Engineer: The target is a bacterial 2,3-bisphosphoglycerate-dependent phosphoglycerate mutase: MDEALWQKIRQAAEESIKDPGKHKKELPKAEPASGQNFVVVFRHGESEDNVNRIFSGWRDSPLTARGRDQARVLAPKLKALKIDLAVTSDLVRSKETARLALEQVPGVRFEEDWRIKERNYGDLMGKSKEDAMRMDPEKAVLWRRGYDVPPPNGESIQMVEERVWPFLDELVARIKRERINVALSLHGNSMRAVRRYFEKMDIVEELTHENPLGTDYALYVID

The starting design is an 89-residue minibinder: MFSSSELIDLFLDFLSDFKDYLKENNVDIDNFDDVKDAYKDFRKEYGGIYSGLDYKKLIKFYEFFGRDDDDSDEFSKYLSLILRVILLR

Folding the sequences together gives this model.
Amino acid sequence: MDEALWQKIRQAAEESIKDPGKHKKELPKAEPASGQNFVVVFRHGESEDNVNRIFSGWRDSPLTARGRDQARVLAPKLKALKIDLAVTSDLVRSKETARLALEQVPGVRFEEDWRIKERNYGDLMGKSKEDAMRMDPEKAVLWRRGYDVPPPNGESIQMVEERVWPFLDELVARIKRERINVALSLHGNSMRAVRRYFEKMDIVEELTHENPLGTDYALYVID
Amino acid sequence: MFSSSELIDLFLDFLSDFKDYLKENNVDIDNFDDVKDAYKDFRKEYGGIYSGLDYKKLIKFYEFFGRDDDDSDEFSKYLSLILRVILLR
């Protein structure tokens, strides 16, 4: 990975550390005009692997009780949105978060799409973050926080974009054709890919922004 | 010079000791001036033990552990407080 890119990532981290209130922002929420369709996106709530500090990836880790409560914090926020369709990954934490977050929205249809699954962490899946650092701290940082270097048998963040962005192209076309509003129940890195698509982030912003577990959403208008 | 495993273990001990120090001294972690003063006293008491943990190492640990909300626990909070004290010296 490019050394100049790492310098920019570190500078962003230092600015955030010096002034933490300045970097704590609500996720972006466009306001759709009458007749405009939209996409709502949110990250799943806390899972057991999150609590245990384990690289989850494609492991089917369930929500904790706190993770379910986080999804219920979303429910009143989404209640007034006329959402027609929810798309989840096939992982239980994504599906259960969407079910809880949308329980106050009538008539939502549910679909799964593998392309919005979490980043595949390959050989890191099931290892603690601490153990990965004990093994090789430079590679561990590169694998977890880099853009284009996959962990062994896994995906880089760039590879996640390569499957997520075609899905978003198809979804945007479907929204325009069917005149529907859609919710996406995402994972940490798949949400980074989705947000970069809609917000036109550069790579540094994609790698350094924060997405809360299950308590906030972003909203994008589809024209 | 520390091996990777020794450095990680030293780092984890460092955070645990600072967390315990703040709690034992009833430091209000929401009051940054109090945290800053507590860190100075902590470094006087523990500085020799943790002298191998300079800013360059701590910021690398933060790059791995600290900026992701799915790891938002006390661990990340205390590391952020320490780095803020160092950066604002």

Where does it sit?

Analyst: Its helices meet two helical regions of the target, around I17 and M133, while an acidic binder loop lies among target R43, K129, R144 and R145. All structures and outcomes here are computed, with no affinity measured. Each mutant is built on and compared with the incumbent, the best design so far.

Engineer: What does D69W+L87K do to the binder?

Analyst: Predicted affinity is much lower. Loop residue D69 lies against target E210 and N211, and L87 in helix 4 against target E14, I17 and K18. Tryptophan removes a like-charge pairing but adds bulk, while lysine brings charge beside target K18. With no reliable pose, either could be responsible.

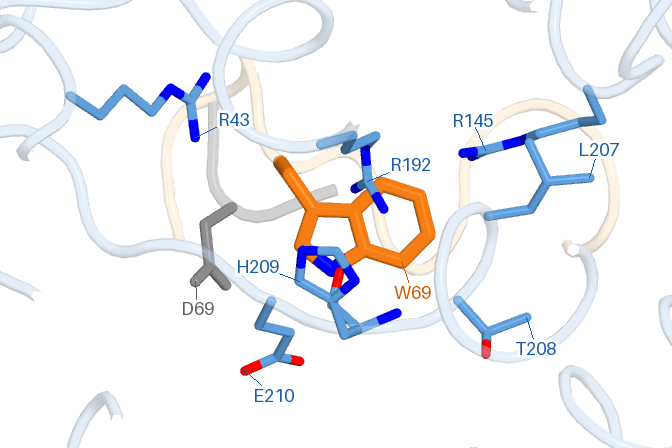
D69W near target R43, R145 and E210, with the old side chain gray, the new one orange and target residues blue. Only one of the repeated predictions is pictured each time, with dashes for its possible hydrogen bonds; a bond that most other predictions lack is treated as absent in the text.

Engineer: And Y62L+R67Q?

Analyst: The pair is predicted to be very harmful. Y62 in helix 3 covers target A13 and I17, and loop residue R67 touches target A13 near the like-charged R145. Leucine may cover less of that nonpolar patch, but the mutant's placement is too uncertain to tell.

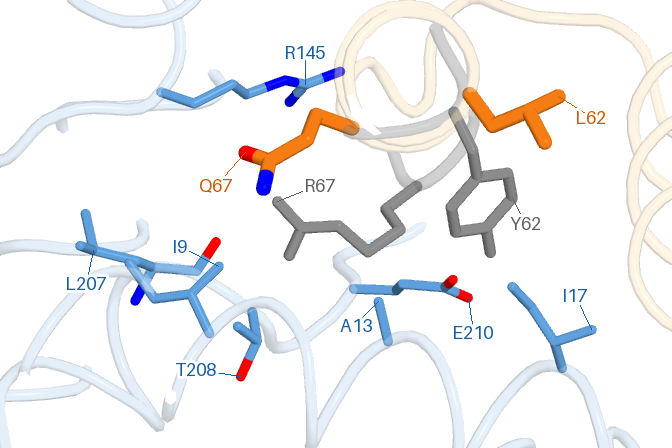
Y62L+R67Q overlaid on the incumbent's pose, near target A13, I17 and R145.

Engineer: What about L12I+E63R+D70Q+D73P?

Analyst: Predicted binding is far weaker, and no dependable pose emerges. L12 in helix 1 rests on target E130. E63 forms a salt bridge with target R10, D70 with target R43 and R144, and D73 with target R53. Stripping acids from so basic a site is a plausible cause, though no substitution is isolated.

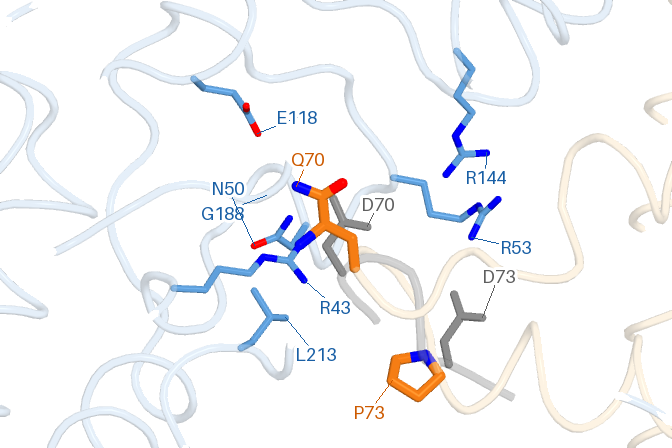
D70Q and D73P near target R43, R53 and R144.

Engineer: How does D68E+D71A fare?

Analyst: Predicted affinity is about unchanged, so the incumbent stays. In the loop, D68 pairs with target R43, R144 and R145, whereas the longer glutamate keeps only R144. Alanine gives up D71's bridges to target K129 and R144, merely grazing target R66 and L213. Evidently some of these salt bridges are dispensable.

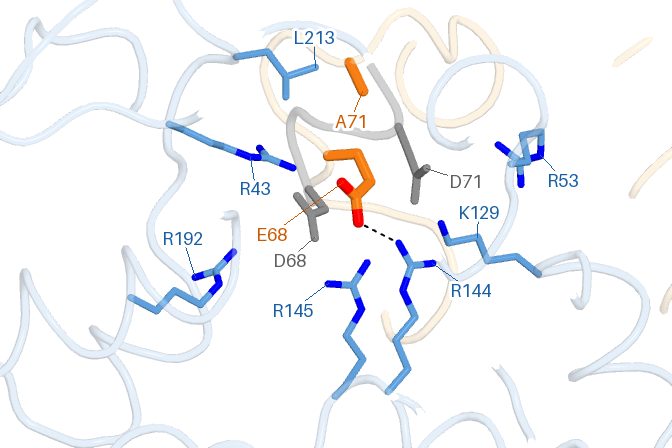
D68E+D71A near target R43, K129, R144 and R145.

Engineer: Next, F64W+L87W?

Analyst: This mutant has much lower predicted affinity. F64 in helix 3 nestles among target F55, K129, M133, A140, V141 and R144, its backbone hydrogen bonding to target R144 and R145. L87 lies on the target's I17 helix. Either tryptophan might crowd its site, but there is no trustworthy pose to inspect.

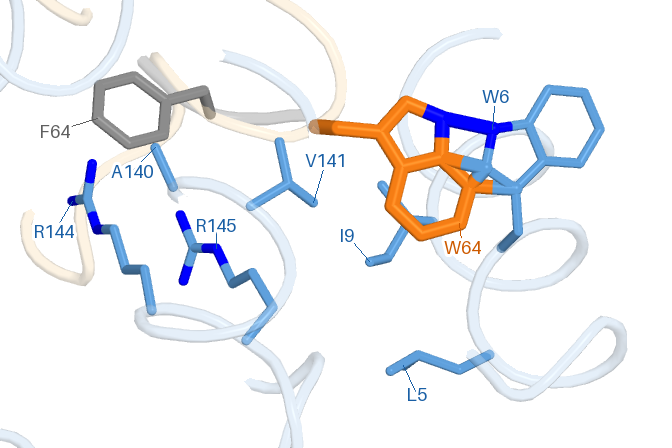
F64W near target A140, V141, R144 and R145.

Engineer: And F64W+L88I?

Analyst: Predicted binding is far weaker. I88 in helix 4 touches target K18, as leucine does. W64 keeps target M133 and V141 and reaches P137, but loses F55, K129, A140 and the hydrogen bond to R145. Binder D70 also loses target R43. Both tryptophan mutants suggest a pocket sized for phenylalanine, although neither tests F64W alone.

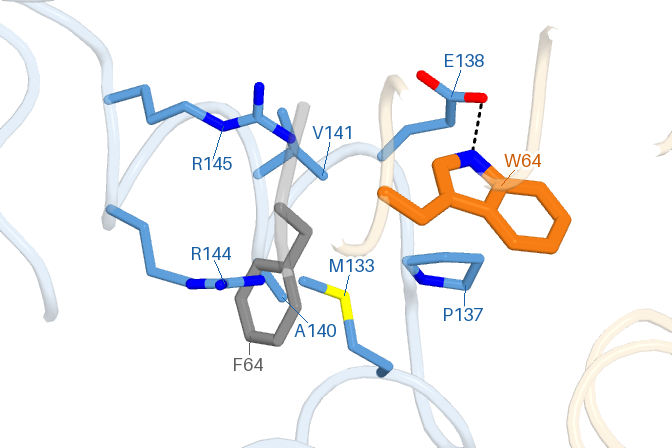
F64W near target M133, P137, V141 and R144.

Engineer: What happens with F65Y+L83G?

Analyst: Together they are predicted to be very harmful, leaving the pose unresolved. F65 in helix 3 lies against target K129, E130 and M133, and L83 in helix 4 against target I17. Tyrosine's hydroxyl may fit poorly, or glycine may cost packing and helix stability.

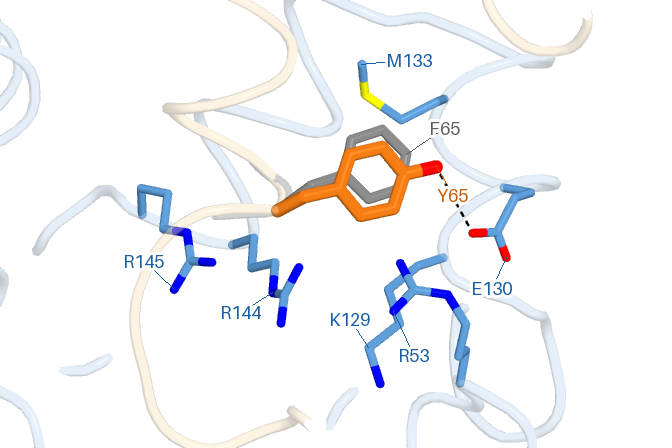
F65Y near target K129, E130 and M133.

Engineer: And F65Q+D70N+F75L+L88F?

Analyst: Predicted affinity is much lower, with no credible pose. The mutant removes F65's ring from beside target M133 and D70's charge from beside target R43 and R144. It also resizes the helix 4 residues touching target R53 and K18. The loss cannot be assigned to any one substitution.

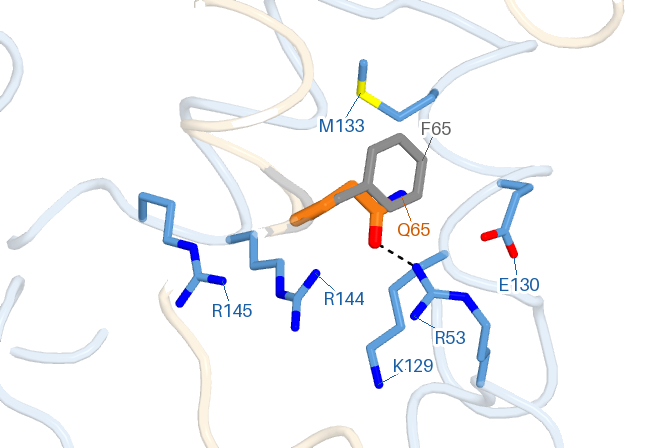
F65Q near target K129, E130 and M133.

Engineer: What about R43E+I49K?

Analyst: Predicted binding is stronger, making this the new incumbent. Neither binder position, 43 in helix 2 or 49 in a loop, touches the target consistently before or after. Binder R67 gains packing against target R145, but the contacts do not really explain the improvement.

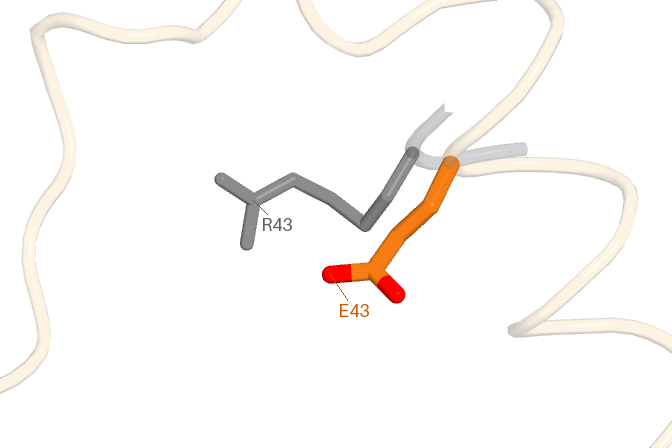
Binder R43E, with no target residue close enough to draw.

Engineer: How about K60L+F75I?

Analyst: The pair is predicted to be helpful and is carried forward. In helix 3, position 60 trades a salt bridge with target E138 for packing on target V141, while I75 keeps phenylalanine's contact with target R53. Nonpolar packing may be worth more here than the ion pair, though F75I could contribute.

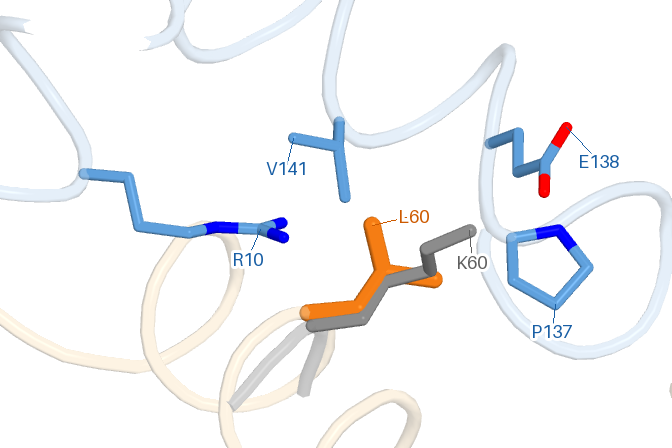
K60L near target P137, E138 and V141.

Engineer: And I8V+F61Y?

Analyst: These are predicted to be harmless, with no clear gain, so the incumbent stands. The smaller V8 in helix 1 still meets target M133 and R134, and Y61 in helix 3 keeps a ring on M133. Binder D70 regains a bridge to target R43. These conservative swaps seem to preserve the packing.

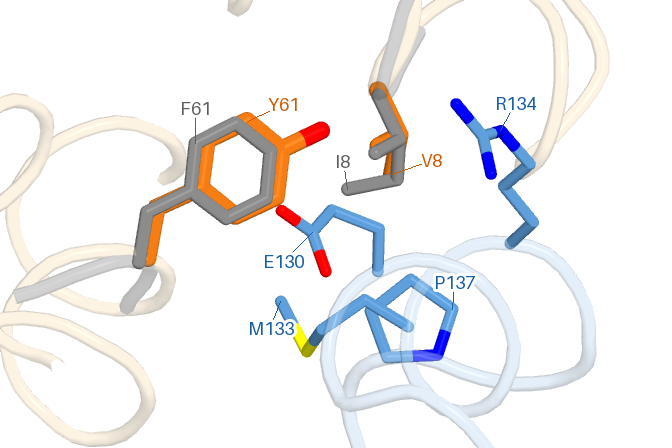
I8V+F61Y near target M133, R134 and P137.

Engineer: What does F61W+R84E do?

Analyst: Predicted affinity is lower. W61 still touches target M133. In helix 4, E84 keeps target I17 and gains a bridge to K22, but loses arginine's packing on target P20 and hydrogen bond to the K18 backbone. Binder G66 also loses its hydrogen bond to target R145. Those losses may outweigh the new bridge, though tryptophan's share is unknown.

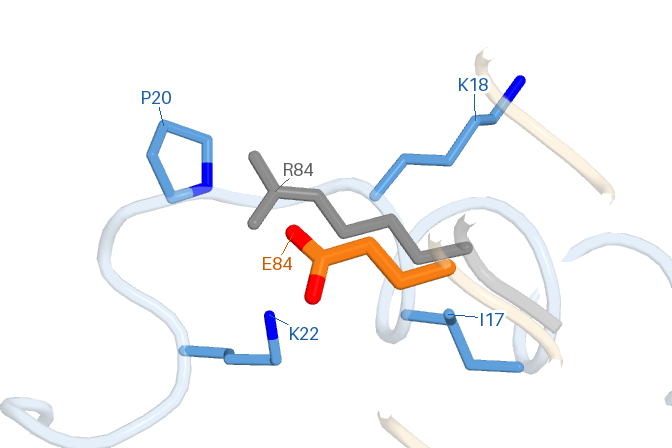
R84E near target I17, K18, P20 and K22.

Engineer: And I8V+G52P+F61Y+R67F?

Analyst: Predicted affinity is higher, and all four enter the incumbent. By now R67 rests on target T208 alone, whereas F67 packs against target A13, R145 and T208 and hydrogen bonds through its backbone to R192. V8 keeps its contacts, Y61 adds target P137, and loop position 52 still makes no steady contact. Since I8V+F61Y is neutral alone, a neutral ring among arginines is the likely benefit, but proline could help by stiffening its loop.

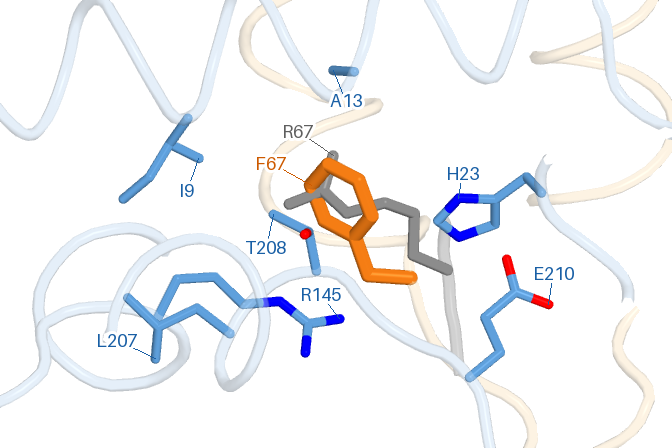
R67F near target A13, R145 and T208.

Engineer: How does S4P+R84H fare?

Analyst: Predicted binding is much weaker. Position 4 in helix 1 still touches target P137, but H84 retains only target I17, losing P20 and the K18 backbone. The binder shifts, and its I59 leaves target R10. As with glutamate, the shorter side chain may lack arginine's reach, although proline could also disturb the helix.

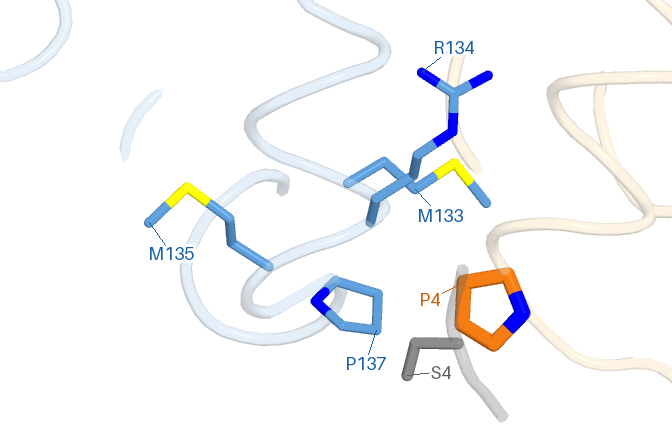
S4P near target M133, R134 and P137.

Engineer: And F67S+D71N?

Analyst: The combination is predicted to be very harmful, with no convincing pose. Serine removes the ring lying on target A13, R145 and T208, and asparagine removes the charge paired with target K129. The earlier tolerance of D71A points toward the lost ring, though that mutant has a different background.

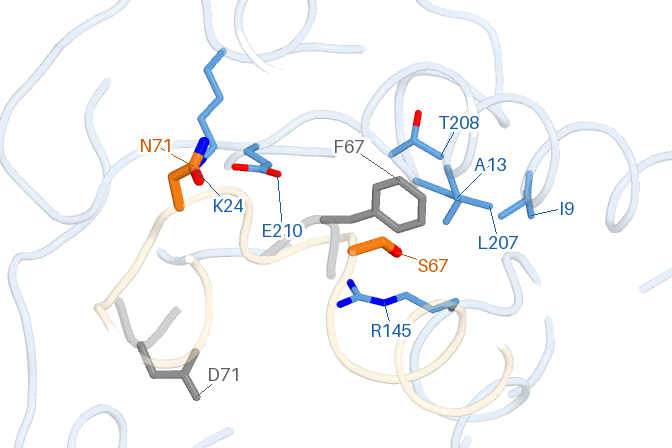
F67S+D71N overlaid on the incumbent's pose, near target A13, R145 and T208.

Engineer: Which design is best overall?

Analyst: The one carrying I8V+R43E+I49K+G52P+K60L+F61Y+R67F+F75I, with a confidently modelled interface and far stronger predicted binding than the start: MFSSSELVDLFLDFLSDFKDYLKENNVDIDNFDDVKDAYKDFEKEYGGKYSPLDYKKLILYYEFFGFDDDDSDEISKYLSLILRVILLR

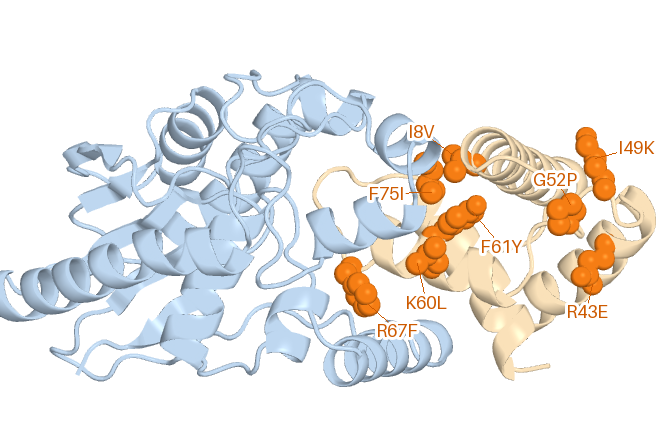
The final complex, target pale blue and binder pale orange, with side chains differing from the start as orange spheres.

Engineer: So what does this target want?

Analyst: The predictions favor a nonpolar core on the binder, with F64 in the pocket by target M133 and V141, F65 and L60 alongside, and F67 against target A13, R145 and T208. They favor keeping Y62, L83 and L87 on target I17, and R84 reaching the target's K18 backbone. Acids appear to suit positions 63 and 70, facing target arginines, while D68 and D71 seem more forgiving. Position 8 accepts valine or isoleucine, and 61 phenylalanine or tyrosine.

They argue against tryptophan at 64, polar replacements at 65, small polar residues at 67, shorter side chains at 84 and neutralizing D70. Because every mutant combines substitutions, these individual preferences remain inferences.